# Mutating a helical minibinder against a MarR family regulator

An arginine stood out on this site, reaching from a helix otherwise rich in leucine and phenylalanine. It belonged to the target, a MarR family transcriptional regulator from Alphaproteobacteria.

Target sequence: MADARLTDEDYEMLASFRFALRKFIAFSEAAARRDGLTPRQHQALLGIRAMQGQGAASVSDLAAFLILQHNSTVELVDRLVAAGFVARATDPEDGRRVRLALTGSGEARLAALSQTHLDELEQIGPELRRLLARIQRYRRRVRGATRCGDAGG

Starting 67-residue minibinder: SSEEADRRFDIARDMMQAVAEELDEIMRSSEGLSPDGQIRVHMLMRLLDRLLDVLIEALAEEEAEAQ

Backbone model:
Amino acid sequence: MADARLTDEDYEMLASFRFALRKFIAFSEAAARRDGLTPRQHQALLGIRAMQGQGAASVSDLAAFLILQHNSTVELVDRLVAAGFVARATDPEDGRRVRLALTGSGEARLAALSQTHLDELEQIGPELRRLLARIQRYRRRVRGATRCGDAGG
Amino acid sequence: SSEEADRRFDIARDMMQAVAEELDEIMRSSEGLSPDGQIRVHMLMRLLDRLLDVLIEALAEEEAEAQ
């Protein structure tokens, strides 16, 4: 009872944070689906946008980002190009490489999603900090008890 | 074992702390409201989800052994 290592309140906090986190992820995926995107397509647009800002986004870089095989990534990119969200261009420094970029339509899909997440993101930070503080206090109690019992060894 | 569960717990906690620090920096810098910052936030949220699984499993293992 008083000897429980985690209290009911601690388990409630873990569950509450898990729910908030899953809700954030679910909103992101639901927004992508309303815009006609699978979760993998949405991740691809995010990856291309991030790499595009650094000058180049190759299919190989995207495959690494998504942890996908190269040909699966080519198929995914083909669908995004067909949908009008991604454009391909030949890399001016290596004509055998293809550079990926978002179209205006692809940018618009990400901009709408980004605005949806701001309020929920603001709530998750404080909850994570409170959770970590409780975990730290729990761990100190557990390790404090262990060290007292470990004096002989 | 309890010692292995302890190590997994500590690793997950330390990584979650690092994620919390990264999120704080992203939010404070205003770059977190840019498209690039939001990409990083999205990936950190998925990482947190997996780290929480590790933490909960380690806690469950630890409590079962304490019985």

All structures and binding effects here were computed, and none was measured. Mutated residues are the binder's, and their contact partners are the target's.

## D49P, L52I, L59Q

Asp49 formed salt bridges with Arg18 and Arg22, Leu52 lay against Phe17 and Arg18, and Leu59 touched Leu6 and Tyr138. The variant's predicted affinity stayed about level, so the starting sequence remained the working design. The binder shifted: Pro49 kept only Ile25, Ile52 met Leu21, and Gln59 hydrogen-bonded to Arg18, perhaps offsetting the lost bridges.

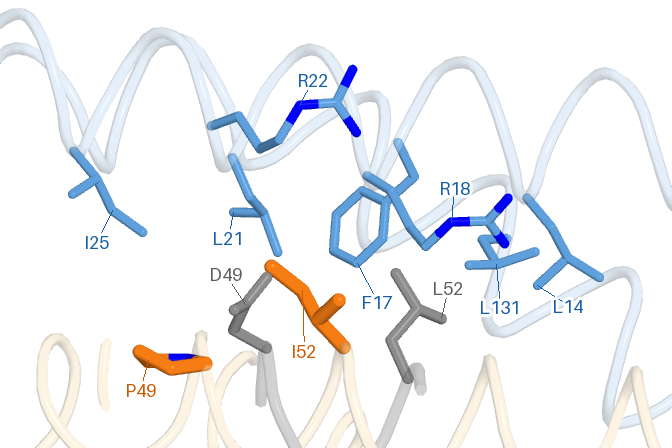
L52I and D49P near target Phe17, Arg18 and Arg22, with old side chains gray, new ones orange and target residues blue. Dashes in these pictures mark polar contacts in a single prediction; the text goes by what most predictions agree on, which may be fewer bonds.

## D10W, A20M, Q38W

Asp10 paired with Arg139 and Arg143, Ala20 touched Leu128, and Gln38 rested on Ser114. The affinity prediction came back sharply down. No reliable placement emerged; three larger side chains may have crowded the interface.

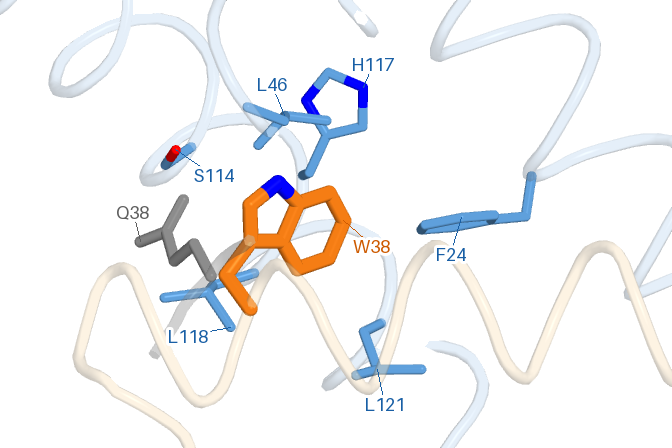
Q38W near target Ser114, His117 and Leu118.

## D24E, L52A, E62K, E63V

Asp24 grazed Arg129, Leu52 covered Phe17, Glu62 engaged Tyr138 and Arg139, and Glu63 hydrogen-bonded to Tyr11. Here the mutations greatly lowered predicted binding. The binding mode was uncertain, but lost hydrophobic bulk and a lysine facing Arg139 were plausible costs.

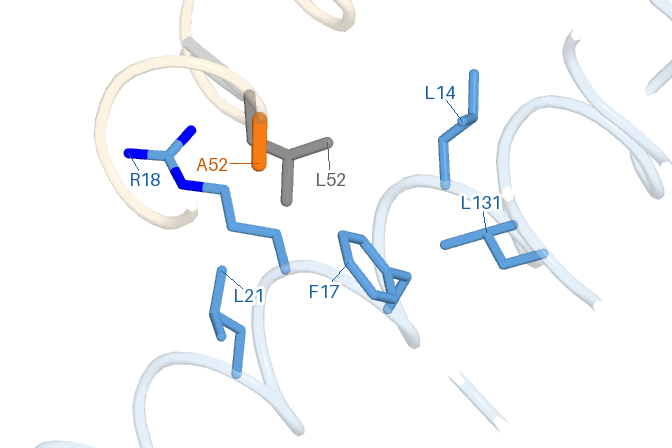
L52A near target Phe17 and Arg18.

## L52M, L55V, L59N, E62D

Along the second helix, Leu52 contacted Phe17, Leu55 met Ile135, and Leu59 and Glu62 reached Tyr138. The model said this set severely weakened the interface. Without a trustworthy structure, thinner packing from the shorter replacements was only a guess.

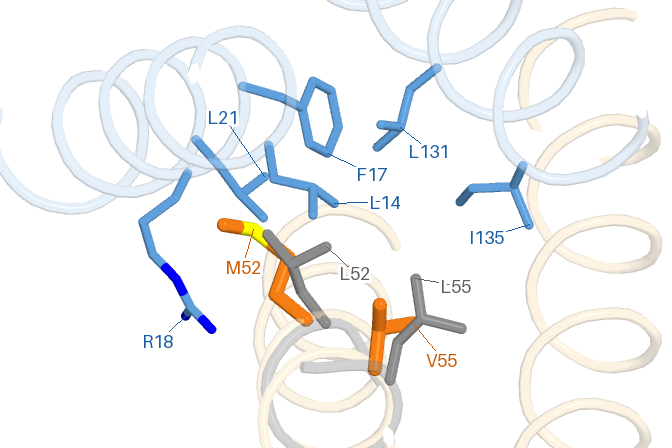
L52M and L55V, overlaid on the earlier pose, near target Phe17 and Ile135.

## L48Y, L55F

Leu48 sat against Leu21 and Leu128, and Leu55 against Ile135. This variant's predicted affinity sank far below the working design's. It found no dependable fit, possibly because tyrosine brought bulk and a hydroxyl among leucines.

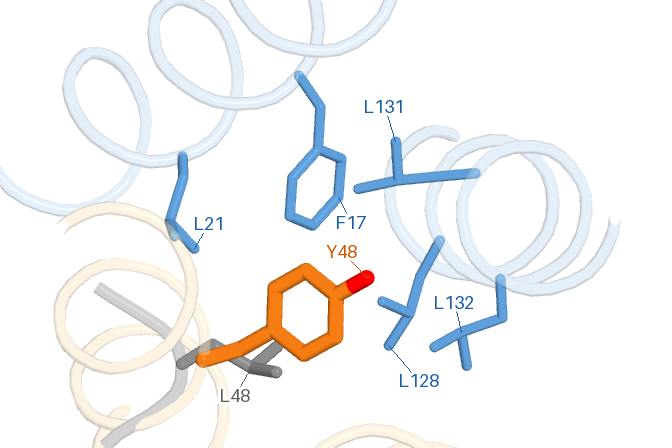
L48Y, overlaid on the earlier pose, near target Leu21 and Leu128.

## A20K, I39F

Ala20 faced Leu128, while Ile39 nestled against Leu46, Arg49 and Ala50. Computed affinity was flagged as much lower. The model could not place the binder convincingly; either a charge beside leucine or an oversized ring could have been responsible.

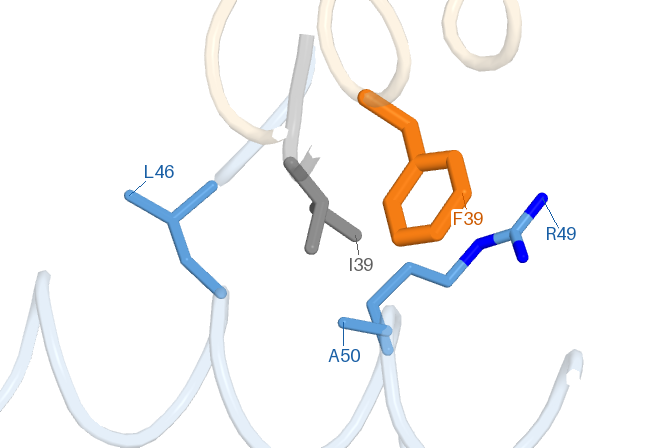
I39F near target Leu46, Arg49 and Ala50.

## F9T, D24E, H42Q, M45V

Phe9 touched Ile135, Tyr138 and Arg139, and Asp24 brushed Arg129. His42 hydrogen-bonded to Ser28, and Met45 contacted Leu21, Phe24, Leu121 and Ile124. Together the mutations raised predicted binding, and this became the working design.

Thr9 kept only Arg139, but the longer Glu24 formed a salt bridge with Arg129. Gln42 bonded to both Ser28 and His117, and Val45 fitted against Phe24, Ile25 and Ile124. The added polar contacts may have helped, though no mutation was isolated.

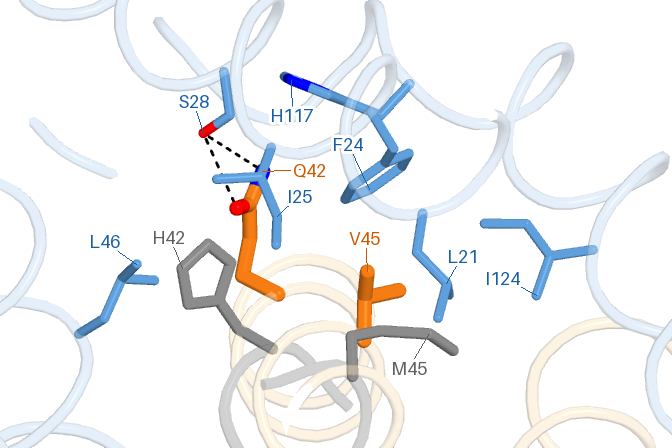
M45V and H42Q near target Phe24, Ser28 and His117.

## M16L, M27H, I39R, Q42Y

Met16 touched Leu128, Met27 met Leu121, Ile39 lay on Leu46, and Gln42 linked Ser28 and His117. The modelled interface was much weaker. Leu16 and His27 made little contact, Arg39 lay among Leu46, Ala50 and Phe65, and Tyr42 traded glutamine's hydrogen bonds for one to Glu29. Lost packing and a charge in greasy surroundings probably hurt.

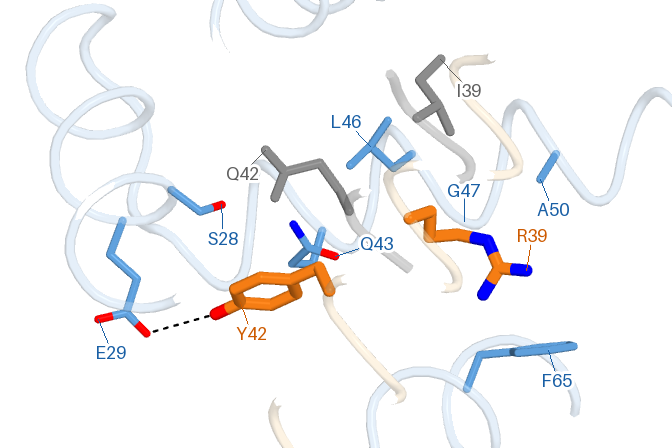
Q42Y and I39R near target Glu29, Leu46 and Phe65.

## R13F, V19A, P35L

Arg13 touched Ile135 but sat close to the like-charged Arg139; Val19 and Pro35 had no stable partners. Predicted affinity rose above the working design's, and all three were carried forward. Phe13 spread across Ile135, Tyr138 and Arg139, Leu35 reached Ala111, and Ala19 stayed uninvolved. The binder's Asp14 replaced its Asp6 as Arg139's partner. Exchanging repulsion for hydrophobic contact likely contributed.

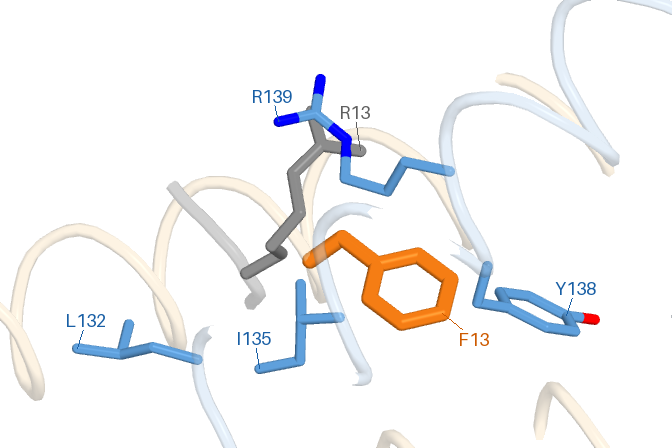
R13F near target Ile135, Tyr138 and Arg139.

## T9F, M15K, L55F

None of Thr9, Met15 and Leu55 now held a lasting contact. The affinity prediction came back flat, and the mutations were not kept. Phe55 reached Leu6 and Leu14, Phe9 skimmed Tyr138, and Lys15 found nothing. Phe55 was thus tolerable here, hinting that Tyr48 or the earlier background caused the L48Y/L55F drop.

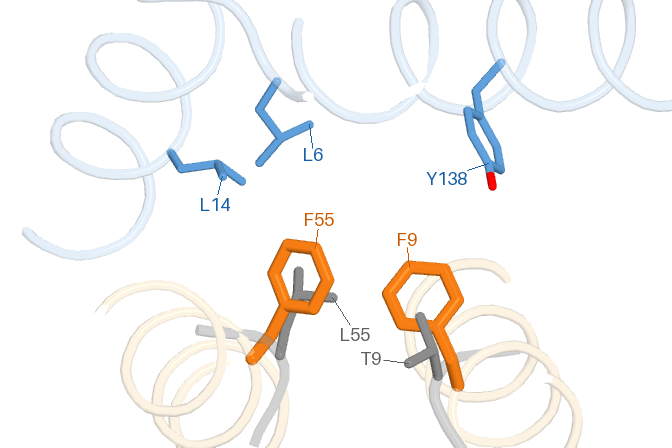
L55F and T9F near target Leu6, Leu14 and Tyr138, with the old binder overlaid on the new pose.

## E21T, L52F, D53A, L59M

Glu21 rested on Leu132, Leu52 on Phe17 and Arg18, and Leu59 on Leu6 and Tyr138; Asp53 paired with Arg18. Here the mutations lowered computed binding. Phe52 contacted Leu14 and Arg18, but Thr21 hardly reached Leu132 and Met59 kept only Leu6. Ala53 gave up the salt bridge, a plausible part of the cost.

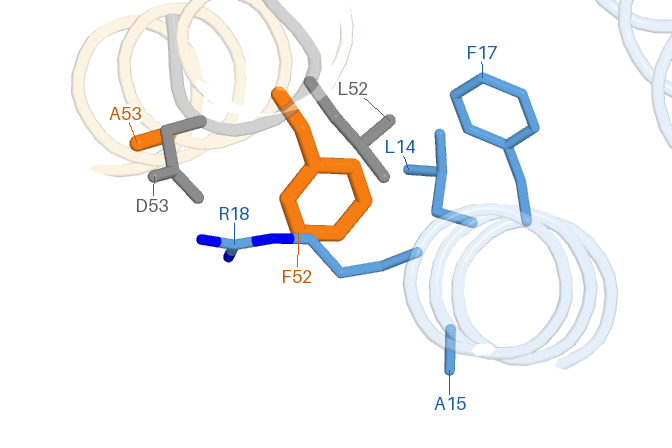
L52F and D53A near target Leu14 and Arg18.

## D10H, L52F

Asp10 paired with Arg143, and Leu52 still faced Phe17 and Arg18. The model said this pair strengthened the interface, making it the working design. His10 settled on Val142, while Phe52 spanned Leu14, Phe17 and Arg18. Broader ring packing may have helped, which would point to Phe52's companion mutations as the previous design's problem.

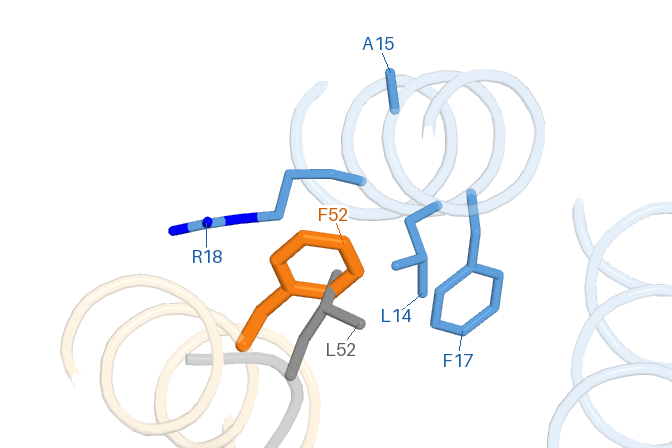
L52F near target Leu14, Phe17 and Arg18.

## H10D, L48I

His10 touched Val142, and Leu48 lay against Phe17 and Leu21. The variant's predicted affinity fell below the working design's. Asp10 regained bridges to Arg139 and Arg143, while Ile48 swapped Phe17 for Leu128, and the binder's Phe13 lost Tyr138. Altered packing apparently outweighed the extra charge pairs, though neither mutation was tested alone.

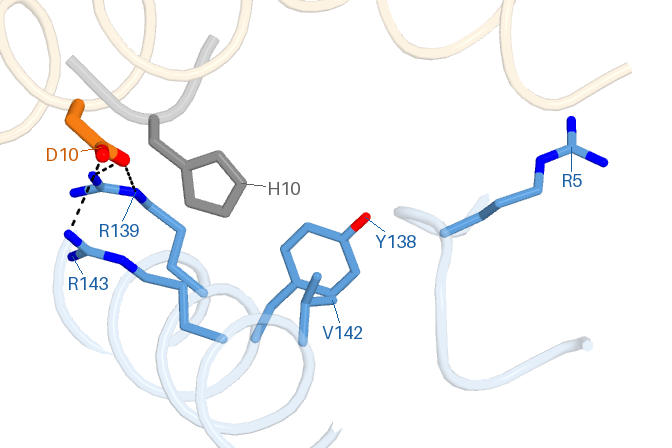
H10D near target Arg139, Val142 and Arg143.

## S2L, M27L, R46F

Ser2 had no partner, Met27 touched Leu121, and Arg46 lay along Ile25 and Gln43 while hydrogen-bonding to Ser28. Computed affinity was flagged down. Leu2 stayed free and Leu27 kept Leu121. Phe46 preserved the packing but could not bond to Ser28, a likely penalty.

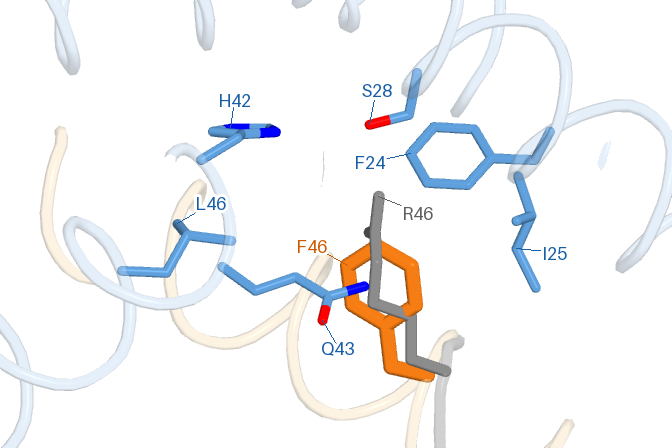
R46F near target Ile25, Ser28 and Gln43.

## D6L, L47Q, E63Q

Asp6, Leu47 and Glu63 had no persistent contacts by now. These mutations kept predicted binding steady and were not retained. Leu6 just brushed Tyr138 and neither glutamine engaged, so the positions seemed peripheral.

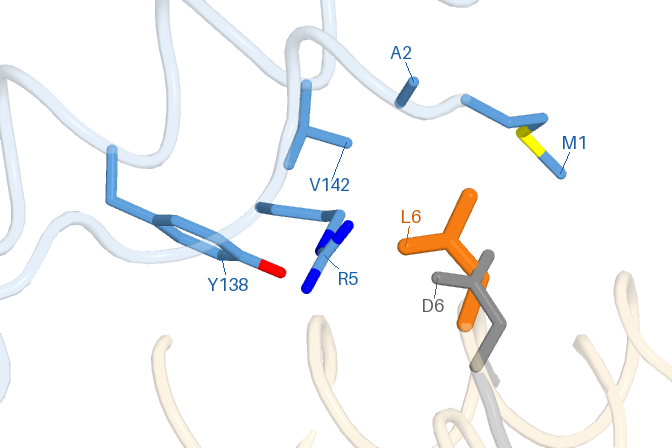
D6L near target Arg5 and Tyr138.

## L23I, R50E, F52N, E62A

Leu23 touched Leu128, Arg50 met Ile67, Phe52 covered Leu14, Phe17 and Arg18, and Glu62 was free. The modelled interface weakened. Ile23 kept Leu128, Glu50 and Ala62 lacked partners, and Asn52 offered only a hydrogen bond to Leu14's backbone, probably poor compensation for the ring.

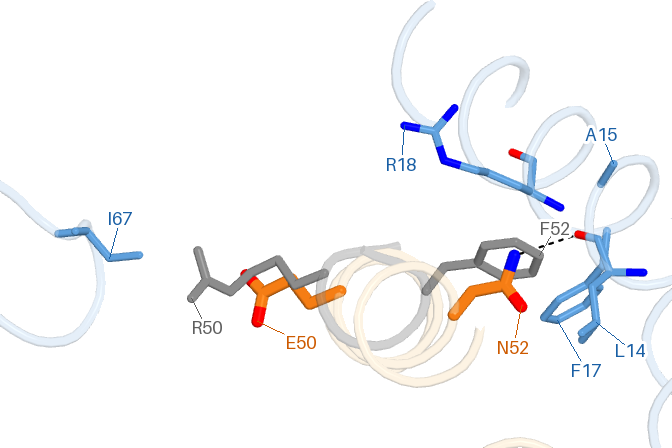
F52N and R50E near target Leu14, Phe17 and Ile67.

## The resulting design

The D10H/L52F design was the best overall, with a confidently modelled interface and predicted binding far above the start. It also carried F9T, R13F, V19A, D24E, P35L, H42Q and M45V.

Final sequence: SSEEADRRTHIAFDMMQAAAEELEEIMRSSEGLSLDGQIRVQMLVRLLDRLFDVLIEALAEEEAEAQ

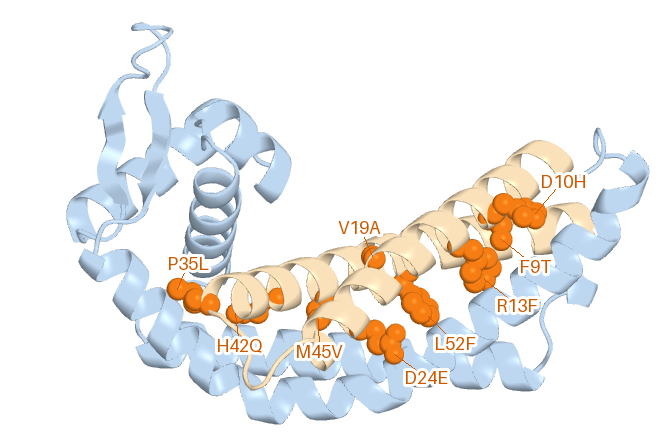
The final complex, with the target pale blue, the binder pale orange and side chains differing from the start as orange spheres.

## What this target wants

The predictions favored hydrophobic coverage with well-placed polar partners, although mutations always came in groups. On the binder's first helix, that meant phenylalanine at 13 against target Ile135 and Tyr138, with histidine at 10 and alanine at 20.

On the second helix, they favored aliphatic residues at 39, 45 and 48, facing target Leu46, Phe24 and Leu21, and phenylalanine at 52 over target Leu14 and Phe17. Binder Gln42 and Arg46 supplied hydrogen bonds to His117 and Ser28, respectively. Binder Asp49 and Asp53 paired with Arg18, although one design lost Asp49 without a net predicted cost.

The predictions argued against large residues at binder positions 20 and 39, tyrosine at 42 or 48, small or polar residues at 52, and trading hydrophobic packing for extra salt bridges.